# Fitting a nanobody to a DeoR-type helix-turn-helix domain

The surface this nanobody covers spans two helices and nearby loops of an HTH deoR-type domain-containing protein from an unclassified Streptomyces. It mixes hydrophobic side chains, charged groups and exposed backbone. All structures and binding effects described here come from computational prediction, not from experiments.

Target sequence: MTAQRTPGQGMPCEERRDLIAGTARAKGHVWVADLVRELGVSRMTIHRDLQRLAAQGRIRRIRSGAAAAA

Starting nanobody: QVQLVESGGGLVQAGDSLRLSCAASGRTSSTSYDGWFRQALGKEREFVAVILSLSDYTYYTDSVKGRFTISRDNAKNTVYLQMNSLKPEDTAVYYCARLVRPRGGYFKVPSEYDYWGQGTQVTVSS

Folding the sequences together gives this model.
Amino acid sequence: MTAQRTPGQGMPCEERRDLIAGTARAKGHVWVADLVRELGVSRMTIHRDLQRLAAQGRIRRIRSGAAAAA
Amino acid sequence: QVQLVESGGGLVQAGDSLRLSCAASGRTSSTSYDGWFRQALGKEREFVAVILSLSDYTYYTDSVKGRFTISRDNAKNTVYLQMNSLKPEDTAVYYCARLVRPRGGYFKVPSEYDYWGQGTQVTVSS
């Protein structure tokens, strides 16, 4: 029997966004392509995460990624 | 194929420190999650900490934040868990695990991990 996944089968969105913001803070920036590869989610998912994070002031959007909030 | 071998466990007193090592052998991956889990007698295996290979992002379960530190030495293909201010409730078998080529998987979920070590016992007496 394939293991049943709960509603949080993938990483919960808020934890994924925390990861993205934390990476940008620690590294100064993070690229969409790297996040897609590391997290195994679509570019569309990452772009939505960045939009949400930027709206919250937790990151600053840059071309193809995110930078640490000032 | 990857083999993981934990070491560094032992019997210590509350307040002591231990450093666990997880030596990996076999093919290395440029993308992985490297995690530590623990299982106390009579309990389910629980997530402790993770480090992600590309971002170096780390995450800790609440009960160990500020006391445990996960790190990685890529030259030695080894992941470490530095455990400070140990408490009796930290007593468990500690397992390292590696999730290769994450596919949206959640690093807190044991069934997501591809490779597991044999475990090393940590016992903290009061």

Numbering runs sequentially along each chain, without antibody conventions. Each step mutates the baseline, the best nanobody so far.

## Step 1

Problem: How do arginine in place of Leu52 and lysine in place of Arg103 alter recognition of the target?

Solution: Predicted recognition worsens sharply, and no reliable pose emerges. Leu52, in CDR2, packs against target Leu19 and Glu38, while Arg103, in CDR3, only grazes the target. A charge beside Leu19 may be costly, but neither mutation is tested alone.

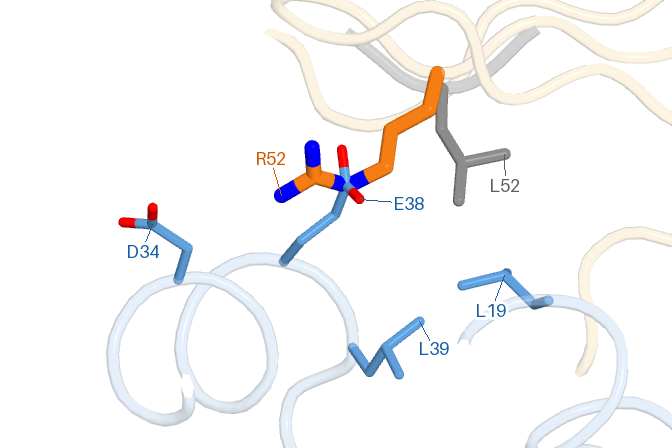
Arginine in place of Leu52, laid onto the earlier pose near target Leu19 and Glu38, with the old side chain gray, the new orange and the target blue. Each close-up shows one of several predicted models, with close polar atoms joined by dashes; the discussion ignores those that don't recur across predictions.

## Step 2

Problem: Is the binder worse with histidine in place of Ser55 and isoleucine in place of Tyr57?

Solution: Yes, it is predicted to bind far worse, with no dependable placement. In the baseline's CDR2, Ser55 hydrogen-bonds to target Glu38 and touches Thr23, and Tyr57 rests on target Leu19. Histidine may crowd the serine's site, though either mutation could be responsible.

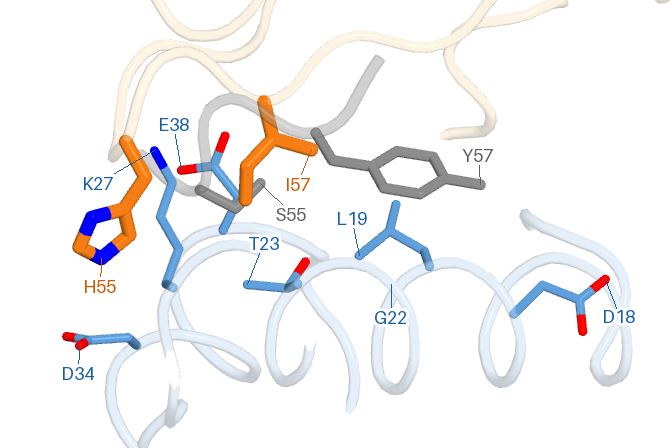
Histidine at 55 and isoleucine at 57 near target Leu19, Thr23 and Glu38.

## Step 3

Problem: Is arginine in place of Tyr57 an improvement or a regression?

Solution: A predicted regression. Arginine keeps the contact with target Leu19 and hydrogen-bonds to the Asp18 backbone. However, binder Leu52 leaves Leu19, and binder Tyr106 leaves target Met11 and Pro12. These losses may outweigh the gains.

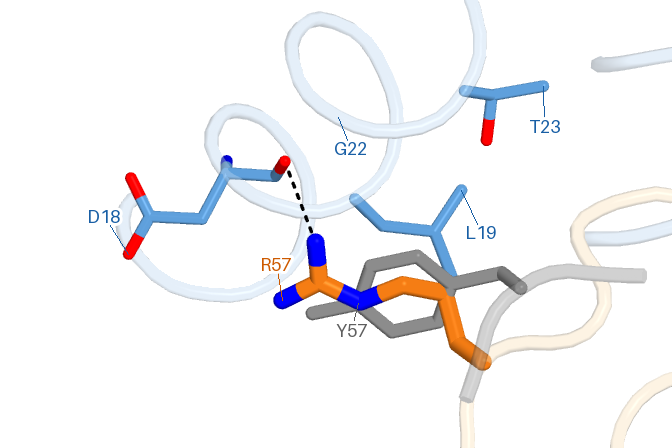
Arginine at 57 beside target Asp18 and Leu19.

## Step 4

Problem: Do arginine in place of Ser53 and tryptophan in place of Tyr57 strengthen the binder's hold?

Solution: No, modelled binding stays roughly level, so neither is kept. Either residue at 53 only brushes target Glu38, and tryptophan covers target Leu19 as tyrosine does, consistent with similar rings doing similar work.

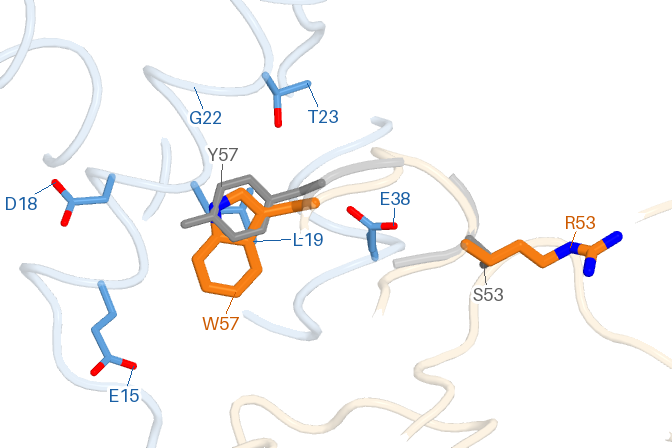
Arginine at 53 and tryptophan at 57 near target Leu19 and Glu38.

## Step 5

Problem: Does binding get worse or better with isoleucine in place of Leu54 and glutamate in place of Asp56?

Solution: Better, by prediction, and both join the baseline. Isoleucine retains leucine's contacts with target Arg37 and Glu38, adding packing on Asp34 and a backbone hydrogen bond to Lys27. Glutamate loses aspartate's salt bridge to Lys27. Closer seating of CDR2 may compensate, but the mutations' contributions cannot be separated.

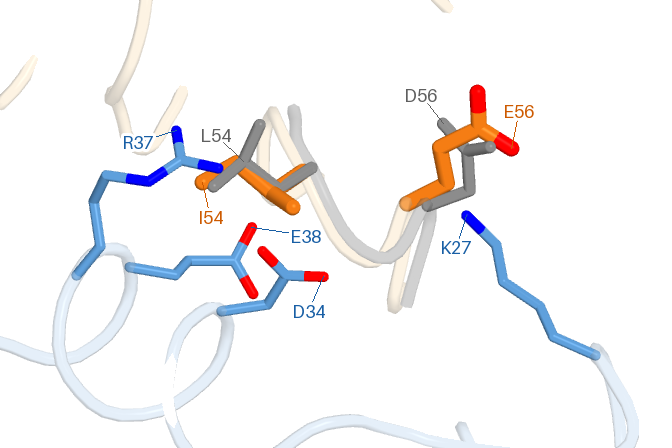
Isoleucine at 54 and glutamate at 56 with target Lys27, Asp34, Arg37 and Glu38.

## Step 6

Problem: Does binding rise with asparagine in place of Tyr57 and arginine in place of Tyr106?

Solution: No, predicted binding falls steeply, leaving the pose uncertain. Tyr57 covers target Leu19, while Tyr106, in CDR3, lies across target Gly10, Met11 and Pro12 and hydrogen-bonds to Glu15. Losing both rings plausibly removes too much packing.

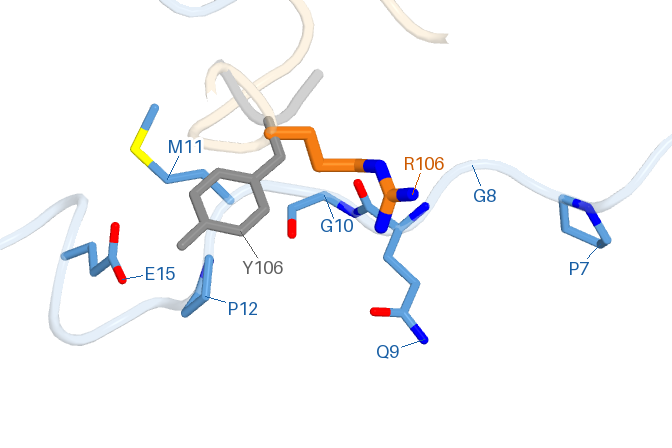
Arginine at 106, laid onto the earlier pose near target Met11, Pro12 and Glu15.

## Step 7

Problem: How do alanine in place of Pro102 and tyrosine in place of Lys108 alter recognition?

Solution: Predicted recognition deteriorates greatly, without a trustworthy pose. Pro102 skims target Glu38 and Leu39, and Lys108 forms a salt bridge with target Glu15. Losing that charge pair or proline's stiffening of CDR3 could each matter.

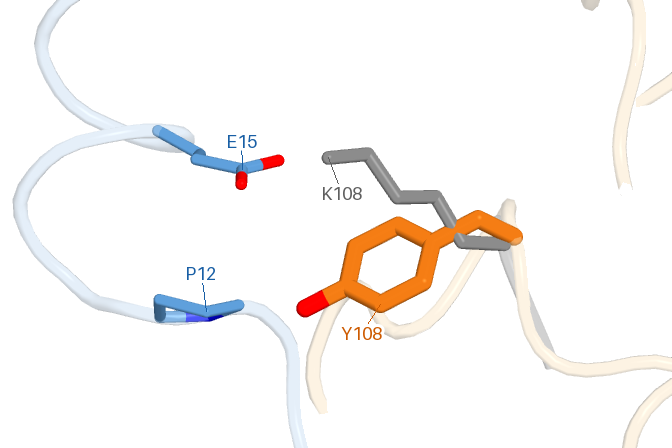
Tyrosine at 108, laid onto the earlier pose near target Pro12 and Glu15.

## Step 8

Problem: Is the binder worse with arginine in place of Ser55 and proline in place of Lys108?

Solution: Yes, it is expected to bind far worse, and its placement is unresolved. Arginine may be too long for serine's niche between target Thr23 and Glu38. Proline cannot pair with target Glu15 and may distort CDR3.

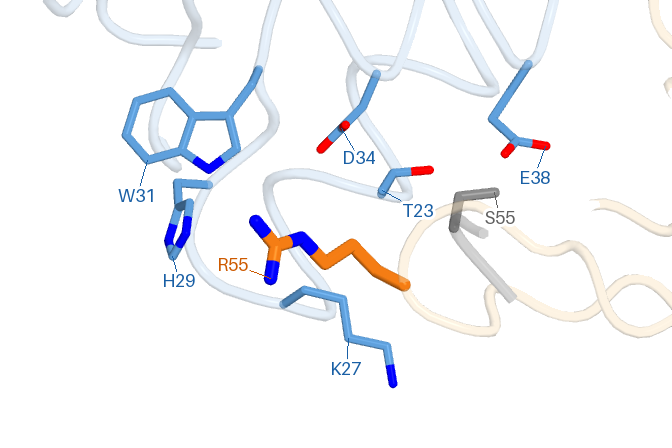
Arginine at 55 near target Thr23, Lys27 and Glu38.

## Step 9

Problem: Is leucine in place of Ile54, with alanine in place of Gly104, an improvement or a regression?

Solution: A large predicted regression. Leucine loses contact with target Lys27 and Arg37. Alanine loses glycine's backbone hydrogen bonds to target Met11, Leu39 and Gly40. Since the starting design accommodates Leu54, the likelier cause is alanine's methyl group obstructing close backbone approach.

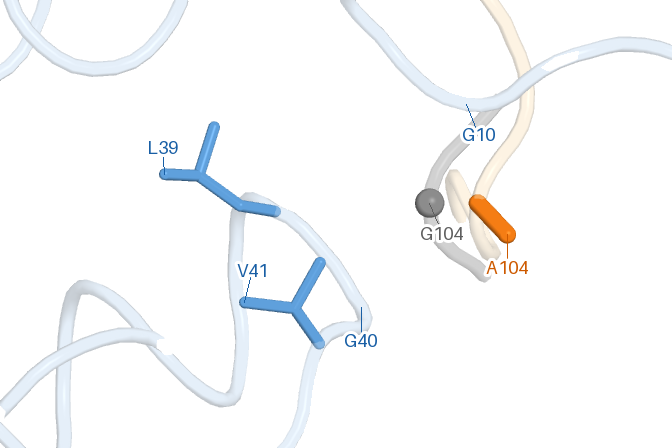
Alanine at 104 beside target Gly10, Leu39 and Gly40.

## Step 10

Problem: Do arginine in place of Pro102 and leucine in place of Phe107 strengthen the hold?

Solution: No, computed binding gets much weaker. Arginine reaches the backbone of target Glu38, and leucine touches target Met11 as phenylalanine does. But the pose shifts, pulling binder Ile54 off target Asp34 and Arg37. The new hydrogen bond apparently cannot offset the rearrangement.

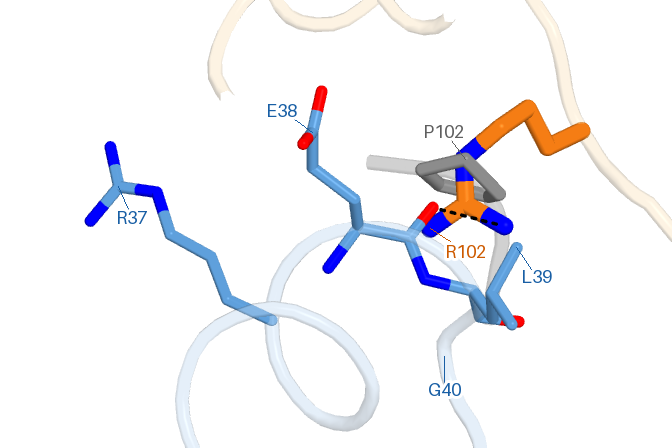
Arginine at 102 near target Glu38 and Leu39.

## Step 11

Problem: Does binding get worse or better with leucine in place of both Arg103 and Gly104?

Solution: Much worse, most likely, and no convincing pose is predicted. Arg103 has little contact to lose, whereas Gly104 bonds to the target backbone at Met11, Leu39 and Gly40. As in step 9, a side chain at 104 may obstruct this.

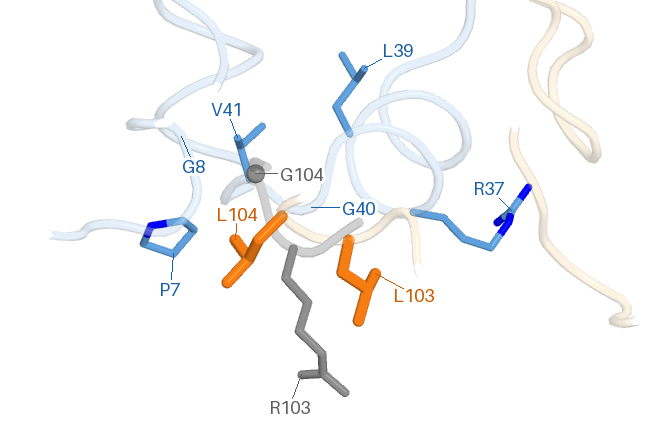
Leucines at 103 and 104 near target Leu39 and Gly40.

## Step 12

Problem: Does binding rise with threonine in place of Ser55?

Solution: Yes, predicted binding rises, and Thr55 enters the baseline. Threonine preserves serine's hydrogen bonds to target Glu38 and its contact with Thr23, while adding packing on Glu38. Its extra methyl seems to fill spare room without sacrificing the hydroxyl.

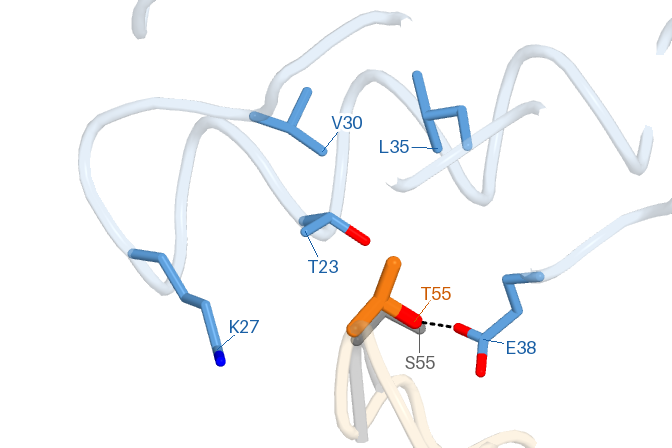
Threonine at 55 with target Thr23 and Glu38.

## Step 13

Problem: How do phenylalanine in place of Leu52 and arginine in place of Tyr57 alter recognition?

Solution: Predicted recognition improves, and both are kept. Leu52 by now packs only on target Glu38; phenylalanine also reaches Met11, Leu19 and Leu39. Arginine extends beyond target Leu19 to Gly22 and Thr23, hydrogen-bonding to the Gly22 backbone. Arginine alone fares worse in step 3, so its value may depend on Phe52 or the intervening CDR2 mutations.

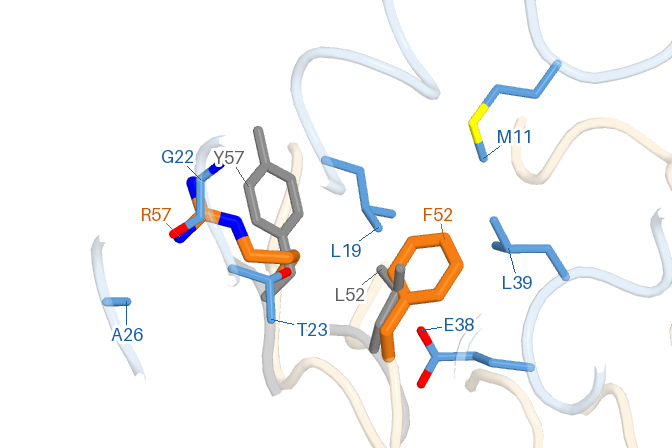
Phenylalanine at 52 and arginine at 57 with target Met11, Leu19, Gly22 and Leu39.

## Step 14

Problem: Is the binder worse with phenylalanine in place of Arg57 and proline in place of Arg103?

Solution: Yes, far worse in the prediction. Phenylalanine gives up arginine's hydrogen bond to target Gly22 and its contact with Thr23, while binder Thr55 and Tyr59 leave target Leu19. Proline gains packing on target Glu38 and Leu39 but may strain CDR3, so the cause is ambiguous.

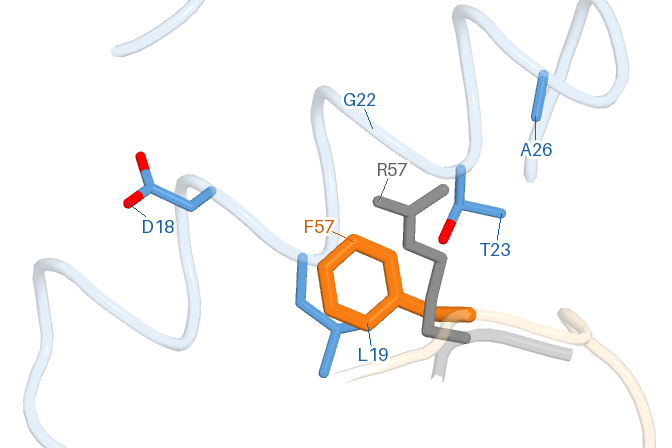
Phenylalanine at 57 near target Leu19, Gly22 and Thr23.

## Step 15

Problem: Is threonine in place of Pro102, with arginine in place of Lys108, an improvement or a regression?

Solution: A large computed regression. Arginine restores the salt bridge to target Glu15, which Lys108 now hardly reaches. But Pro102 has settled against target Glu38, Leu39 and Gly40, and threonine retains only Leu39. Binder Gly104 also loses its bond to Leu39, suggesting that loop shape outweighs the charge pair.

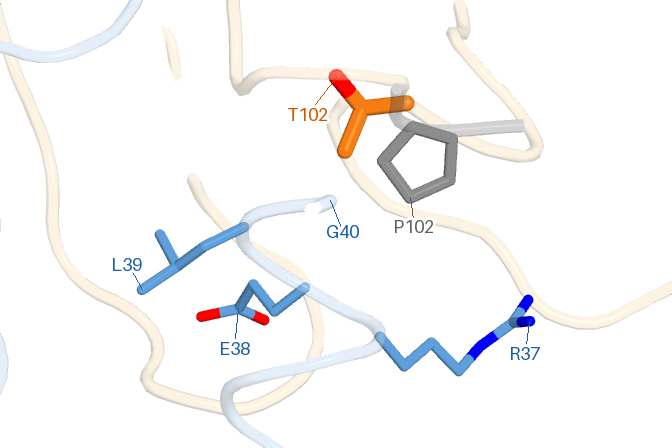
Threonine at 102 near target Glu38, Leu39 and Gly40.

## Step 16

Problem: Does aspartate in place of Pro110 strengthen the hold?

Solution: No, expected binding is about the same, and the baseline stands. Neither residue at this CDR3 position makes lasting contact with the target, which probably explains the indifference.

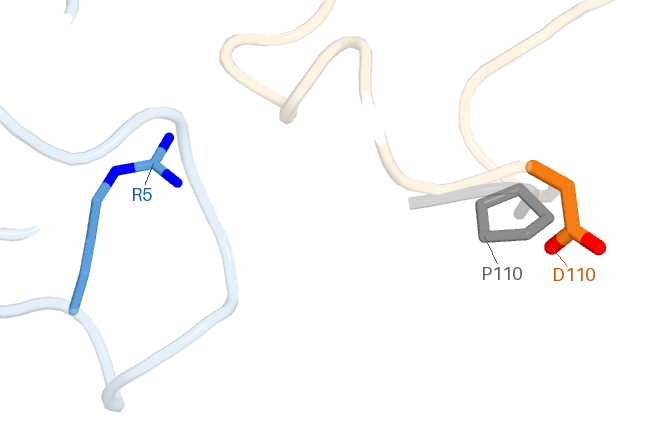
Aspartate at 110 with target Arg5.

## Step 17

Problem: Does binding get worse or better with methionine in place of Tyr106?

Solution: Much worse, the prediction says. Methionine touches target Gln9 and Gly10 but loses tyrosine's packing on Met11, Pro12 and Glu15, and its hydrogen bond to Glu15. A flexible chain apparently cannot replace the flat ring and hydroxyl.

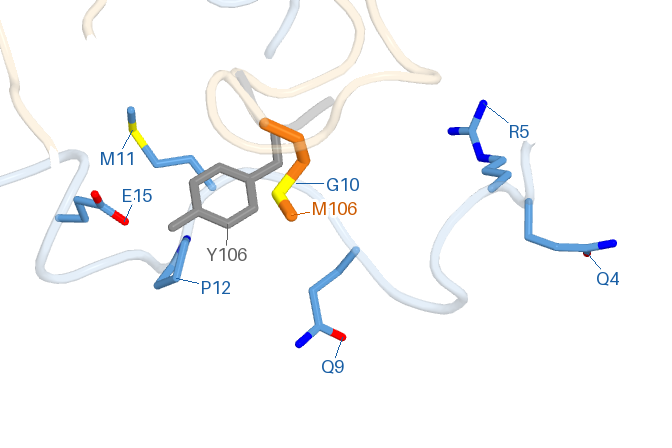
Methionine at 106 near target Gln9, Gly10, Pro12 and Glu15.

## What the target wants

The best design comes from step 13 and carries Phe52, Ile54, Thr55, Glu56 and Arg57. It is predicted to bind far better than the start, with a confidently modelled interface.

Final nanobody: QVQLVESGGGLVQAGDSLRLSCAASGRTSSTSYDGWFRQALGKEREFVAVIFSITERTYYTDSVKGRFTISRDNAKNTVYLQMNSLKPEDTAVYYCARLVRPRGGYFKVPSEYDYWGQGTQVTVSS

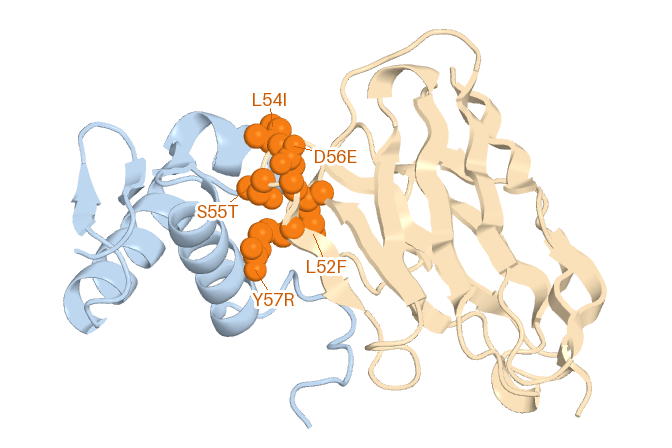
The final complex, with the target pale blue, the binder pale orange and side chains differing from the start as orange spheres.

In CDR2, the predictions favor a small hydroxyl-bearing residue at 55, threonine over serine, to bond with target Glu38. They favor branched, hydrophobic Ile54 against target Asp34 and Glu38, alongside Glu56, which forms a salt bridge with target Lys27 in the final model. Aromatic Phe52, against target Met11, Leu19 and Leu39, is favored together with long, hydrogen-bonding Arg57 along the helix at Gly22.

In CDR3, they favor keeping Pro102 against target Leu39, Gly104 and Gly105 for backbone pairing, Tyr106 across Pro12 and Glu15, and Phe107 on Met11. Replacing Tyr106 is predicted to be costly. On less direct evidence from paired mutations, avoid charge at 52, bulk at 55, any side chain at 104 and the loss of Pro102.